Minibinder design against a Streptomyces peptidoglycan binding-like domain

The target is a peptidoglycan binding-like domain-containing protein from Streptomyces.

Target sequence: MDPDGAGTLREGATGPEVTELQQRLLRIPDVYRDGATSGSYDPTLTAAVARFQLWYGIRGDETGVYGNDTRAALESRTAPVSG

Starting binder sequence: SNGANRKLSLDERLDIVSEINEALMDATKGHNDLKELRKKRAALMDELEKFVKGGAKLAAFIEIAKKIIAVLKEFGLDPSELEEVLAELEKRAQ

The predicted pose of the binder on its target:
């Protein structure tokens, strides 16, 4: 059950989906400063998501919220091993 | 109108930032192990963020593009993609 829609993550969320988001953001240059793979969507992660959205022109999701548009852009830039 | 002093919409500022970011990342691709380059890149990205949030005019984006080109040249990197972005911004400022 996804109160914000399937796969949307925001500050306060916890779990393996947050850990995956954190791992992917660490692969993007200079957006997740002081980042950790805690599994907790904290204010640092909110700022990192907002910065990713800014740098890559993501406008379809709320600032700092990991929605469908942000997920698509991040996954395309951090896809598992080239190929 | 007064091109370089023209107010930019949020959408225009976001488009400009993404163009600059793409060119900067392309130019620095393969050089992420250069600590001083990363520090300068991070500072430039922070400045760009302030420009978007503060409603910076086109002139500010032109100036930072020139600044980025100078940094790229300092490190012996190819500035040509950034120079294309700068040329487009200067064209918009006519």
């Amino acid at each position: 059950m996804d109160p914000d829609g399937a796969g949307t993550l925001r500050e306060g969320a916890t779990g393996p989906e947050v850990t995956e988001l954190q791992q992917r953001l660490l692969r993007i240059p200079d957006v997740y400063r002081d980042g950790a793979t805690s599994g907790s969507y904290d204010p640092t992660l909110t700022a990192a998501v907002a910065r990713f959205q800014l740098w890559y022109g993501i406008r379809g999701d709320e600032t700092g919220v990991y929605g469908n548009d942000t997920r698509a852009a991040l996954e395309s830039r951090t896809a598992p091993v080239s190929g | 109108s007064n091109g370089a002093n023209r107010k930019l919409s949020l959408d225009e500022r976001l488009d400009i930032v993404s163009e600059i970011n793409e060119a900067l990342m392309d130019a620095t691709k393969g050089h992420n192990d250069l600590k001083e380059l990363r520090k300068k890149r991070a500072a430039l990205m922070d400045e760009l963020e302030k420009f978007v949030k503060g409603g910076a005019k086109l002139a500010a984006f032109i100036e930072i593009a020139k600044k980025i080109i100078a940094v790229l040249k300092e490190f012996g990197l190819d500035p040509s993609e950034l120079e294309e972005v700068l040329a487009e911004l200067e064209k918009r400022a006519q």

All structures and binding effects described here are computed predictions, not measurements.

Trial 1. The binder receives L14Y, V17Y, N21Y and M45V. Leu14 contacts target Arg59, Val17 meets Leu54 and Trp55, Asn21 hydrogen-bonds to the Trp55 backbone, and Met45 lies against Trp55. The variant ranks worse than the starting design, the initial baseline. It cannot be placed reliably, perhaps because three tyrosines crowd one helix face.

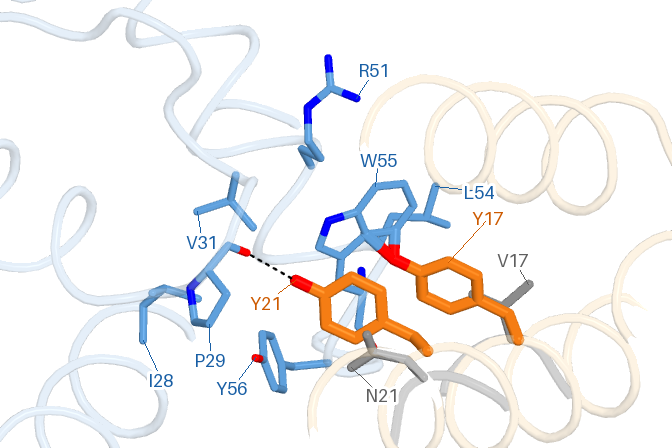
N21Y and V17Y near target Leu54, Trp55 and Tyr56, with old side chains gray, new ones orange and target residues blue. The close-ups each come from a single predicted structure, whose polar contacts are dashed; only those that persist from model to model count as bonds in the text.

Trial 2. V17L lengthens the binder side chain facing target Leu54 and Trp55. The swap is predicted to stabilize the complex greatly and enters the baseline. Leucine keeps both contacts and probably fills this hydrophobic patch better. Binder Asn21 gains contact with target Tyr56 and binder Glu22 pairs with target Arg77, while binder Val52 leaves Leu54.

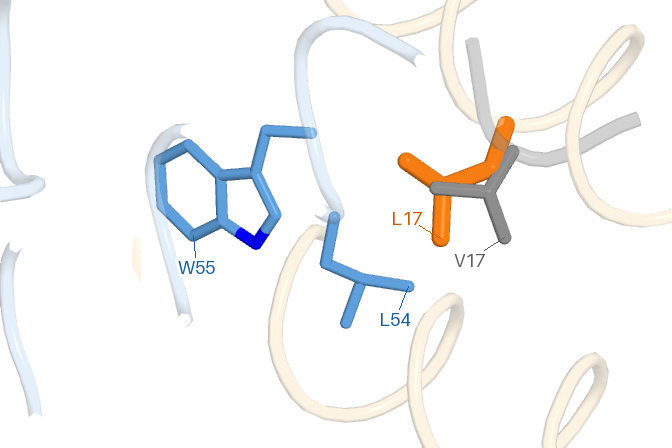
V17L beside target Leu54 and Trp55.

Trial 3. R41P replaces a binder arginine in helix 2 that forms a salt bridge with target Asp30. It comes out far behind in the prediction, with no dependable binding geometry. Proline removes the charge and may also distort the helix.

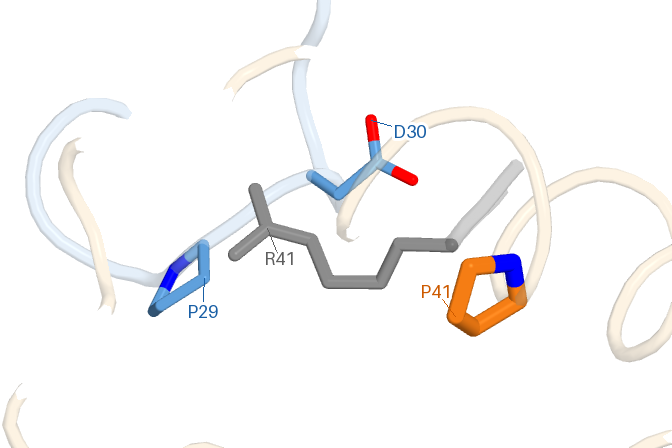
R41P near target Pro29 and Asp30.

Trial 4. S18A, K35P, R38K and A42M are made together. Binder Ser18 contacts target Tyr56, Lys35 has no lasting partner, Arg38 grazes Asp30, and Ala42 grazes Asp30 and Arg33. The set ranks better, and all four swaps join the baseline. Lys38 forms a salt bridge with Asp30, and Met42 rests against Asp30 and Arg33, while Ala18 only brushes Trp55 and Pro35 stays unengaged. Fuller coverage of this charged target loop may explain the gain, though no swap is isolated.

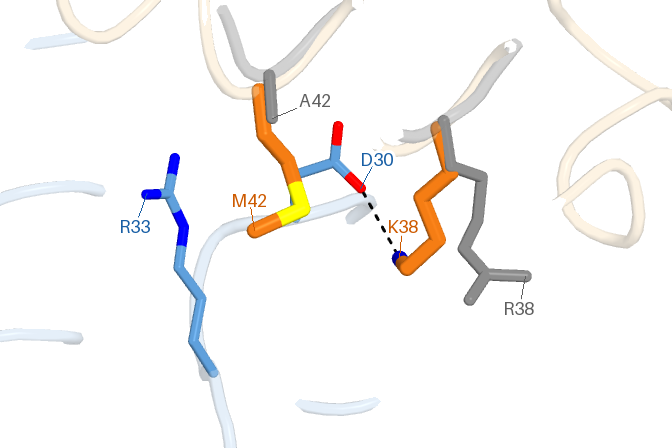
A42M and R38K beside target Asp30 and Arg33.

Trial 5. The swaps are D15V, A18V, N21K and E49A. Binder Asp15 pairs with target Arg59, Ala18 brushes Trp55, Asn21 meets Tyr56 and bonds to the Trp55 backbone, and Glu49 contacts Leu54. The combination is computed to be highly unfavorable. Val18 and Lys21 touch Tyr56, but the salt bridge and hydrogen bond disappear, and Ala49 hardly reaches Leu54. The losses plausibly add up.

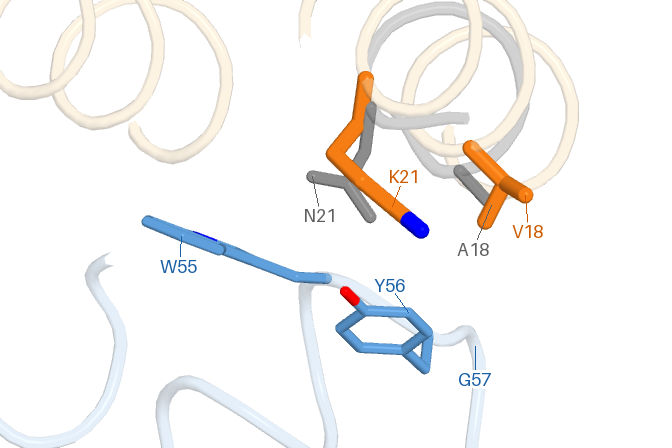
N21K and A18V near target Trp55 and Tyr56.

Trial 6. L17V restores the original binder residue where leucine contacts target Leu54 and Trp55. The reversal ranks far worse. Valine retains only Trp55, and added contacts from binder Met45 to Asp30 and binder Val52 to Leu54 do not compensate. Leucine's reach again appears to matter.

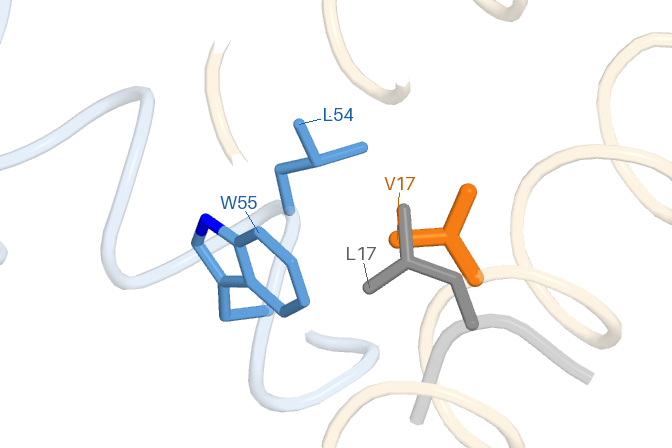
L17V beside target Leu54 and Trp55.

Trial 7. D11L exchanges a binder aspartate that pairs with target Arg59. The ranking is essentially unchanged, and the baseline keeps Asp11. Leucine lies along Arg59 instead, so nonpolar contact may offset the lost salt bridge, or neighboring Asp15 may suffice.

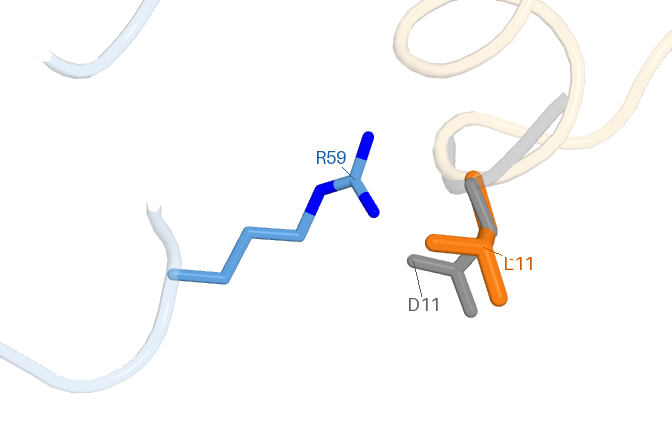
D11L beside target Arg59.

Trial 8. D46N neutralizes the binder's salt-bridge partner for target Arg33. It is predicted to destabilize the complex. Asparagine still hydrogen-bonds to Arg33 and is similar in size, which suggests that the charge itself contributes.

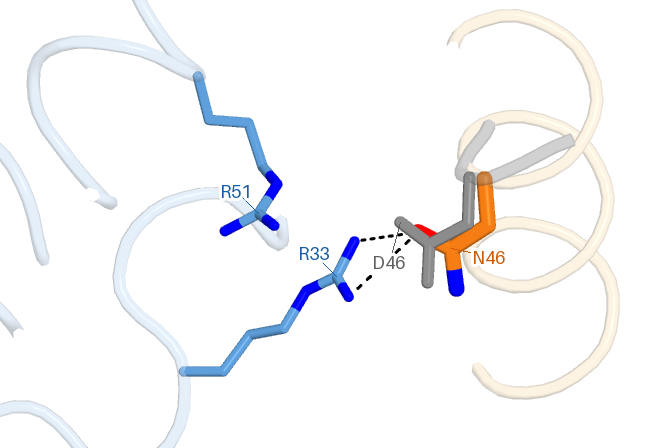
D46N near target Arg33 and Arg51.

Trial 9. M45R puts a charge where binder methionine lies against target Trp55. The prediction places it far behind the baseline. Arginine keeps the Trp55 contact, bonds to the Pro29 backbone and pairs with Asp30, but binder Lys38 loses its own bridge to Asp30. A third cation may simply compete for that carboxylate while suiting the tryptophan less well.

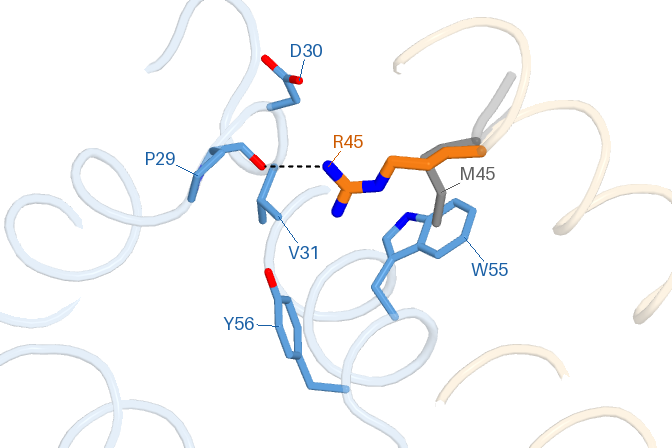
M45R near target Pro29, Asp30 and Trp55.

Trial 10. D11M, N21V, M25N and R41K are combined. Binder Asp11 and Arg41 pair with target Arg59 and Asp30 respectively, Asn21 bonds to the Trp55 backbone, and Met25 contacts Pro29. The variant ranks worse. Lys41 preserves its bridge, Asn25 adds a hydrogen bond to Tyr56, and binder Glu49 gains contact with Arg51. However, Val21 cannot make the backbone bond, and neither Met11 nor Asp15 pairs with Arg59. These polar losses may outweigh the gains.

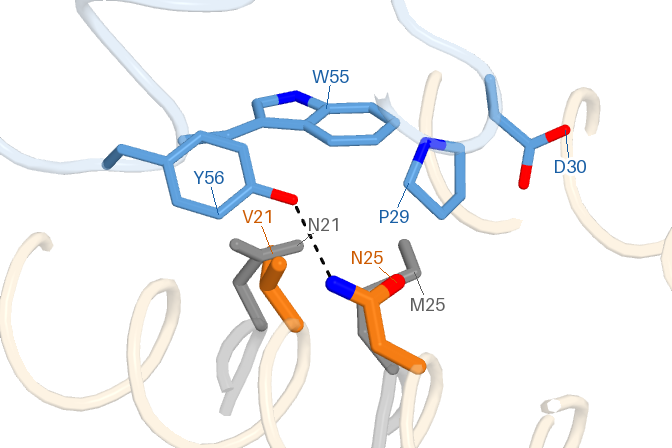
M25N and N21V near target Pro29, Trp55 and Tyr56.

Trial 11. The binder takes L17I, M25F, N32S and M45R. Leu17 contacts target Leu54 and Trp55, Met25 meets Pro29, loop residue Asn32 grazes Pro29, and Met45 meets Trp55. A large destabilization is predicted. Phe25 keeps Pro29, Ser32 disengages, and Ile17 scarcely touches its partners. Arg45 again pairs with Asp30 at the expense of Lys38 and, given trial 9, could explain the result alone.

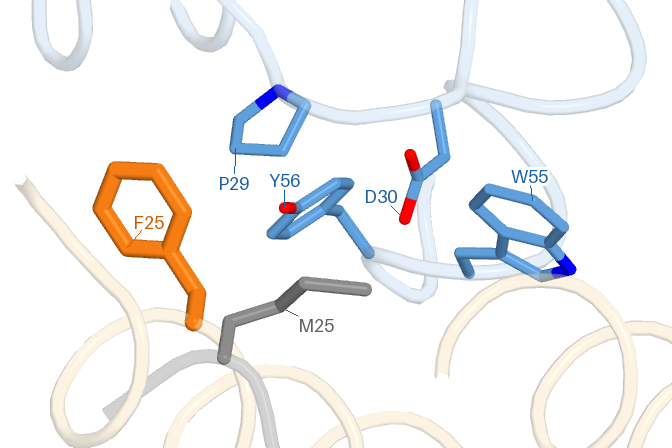
M25F near target Pro29, Trp55 and Tyr56.

Trial 12. The swaps are D11N, L14Y, N32L and E49D. Binder Asp11 and Leu14 engage target Arg59, Asn32 grazes Pro29, and Glu49 contacts Leu54. This set comes out far behind in the prediction. Its placement is too uncertain for contacts to explain why, although it shares Tyr14 with trial 1.

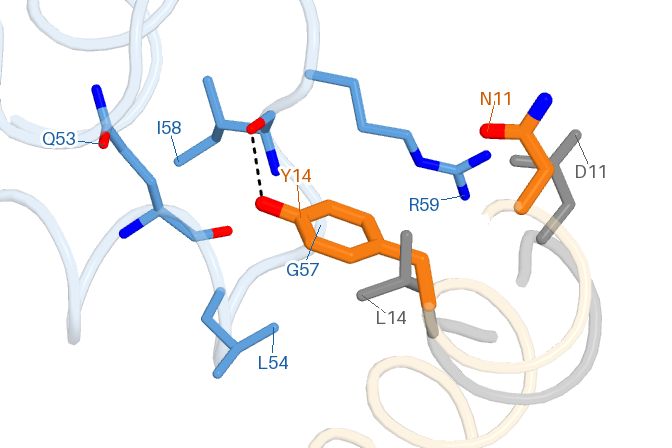
L14Y and D11N near target Leu54 and Arg59.

Trial 13. R41G removes the binder side chain that pairs with target Asp30. The swap is computed to be very unfavorable, and no reliable arrangement emerges. Both glycine and proline lose the charge and suit helices poorly, so either effect could be responsible.

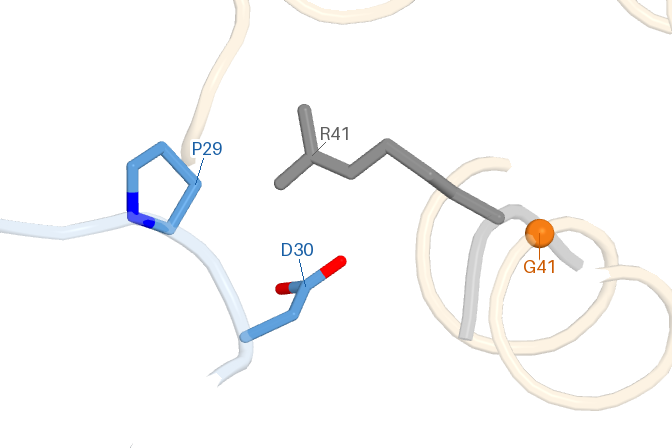
R41G, laid onto the earlier design's pose, near target Pro29 and Asp30.

Trial 14. E49I makes a binder position beside target Leu54 hydrophobic. It ranks far worse. Isoleucine still touches Leu54, but binder Leu17 no longer does. The branched side chain may disturb that fit, and it cannot pair with target Arg51 as glutamate does in the starting design.

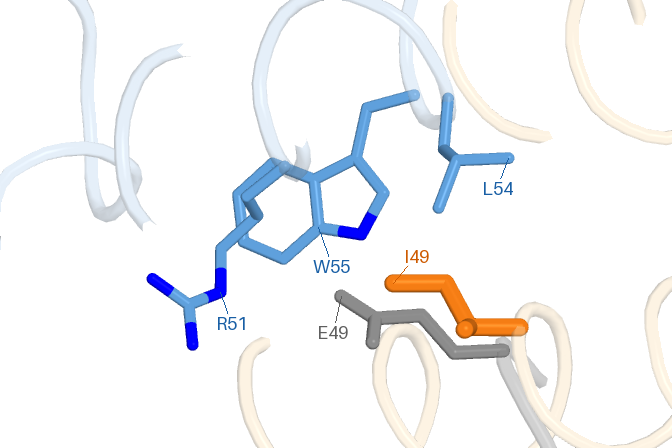
E49I near target Arg51, Leu54 and Trp55.

Trial 15. L14Y, D15A, M42Y and E49Q are applied. Binder Leu14 and Asp15 engage target Arg59, Met42 covers Asp30 and Arg33, and Glu49 contacts Leu54. The group is predicted to destabilize the complex severely. As with the earlier Tyr14 variants, the binder's position is unresolved, but two acids are also lost, so the cause remains open.

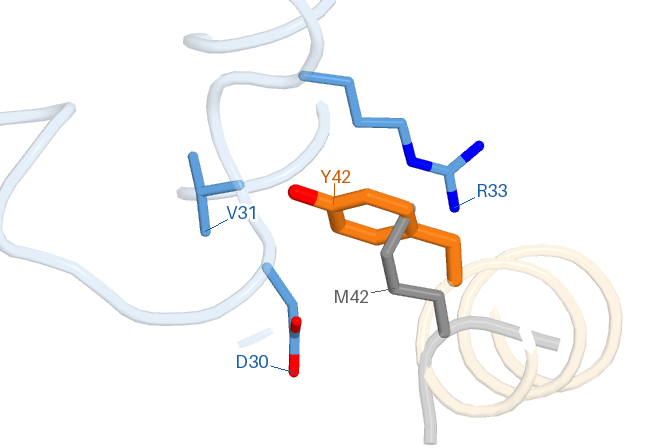
M42Y near target Asp30 and Arg33.

Trial 16. L14K replaces the binder leucine lying against target Arg59. It comes out ahead in the prediction and becomes the baseline. Lysine contacts both Leu54 and Arg59. No new salt bridge is seen, so its long, flexible chain is the likelier source of the gain.

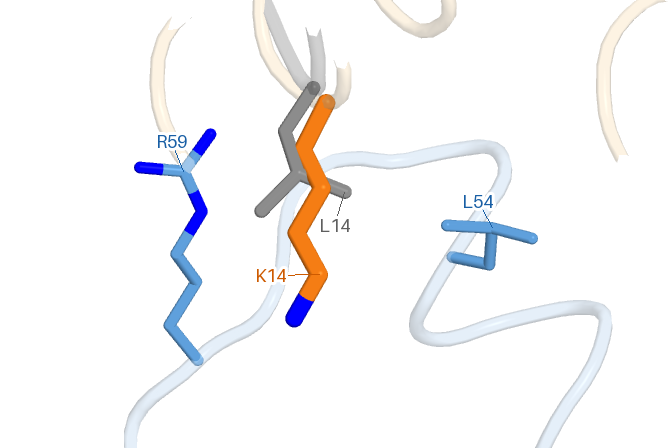
L14K beside target Leu54 and Arg59.

The best design overall carries L14K, V17L, S18A, K35P, R38K and A42M. It ranks far better than the start, and its interface is predicted with confidence.

Final binder sequence: SNGANRKLSLDERKDILAEINEALMDATKGHNDLPELKKKRMALMDELEKFVKGGAKLAAFIEIAKKIIAVLKEFGLDPSELEEVLAELEKRAQ

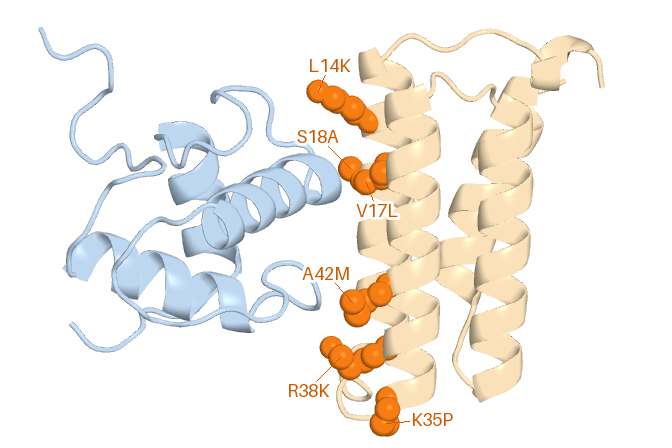
The final complex, with the target pale blue, the binder pale orange and side chains that differ from the start as orange spheres.

The predictions favor a close hydrophobic fit around target Leu54 and Trp55, flanked by complementary charges. On the binder, this means leucine at 17, methionine at 45 and a long, flexible lysine at 14. Asn21 supplies a hydrogen bond to the Trp55 backbone and Met25 covers Pro29, although neither is tested alone. Binder Lys38 and Arg41 pair with target Asp30, with Met42 alongside. The binder acids Asp46, Glu49 and Asp15 meet target Arg33, Arg51 and Arg59 respectively, while position 11 tolerates leucine in place of aspartate.

The predictions disfavor β-branched residues at binder positions 17 and 49, proline or glycine at 41, arginine at 45 and loss of the charge at 46. Tyrosine at 14 is also suspect, though it appears only alongside other swaps.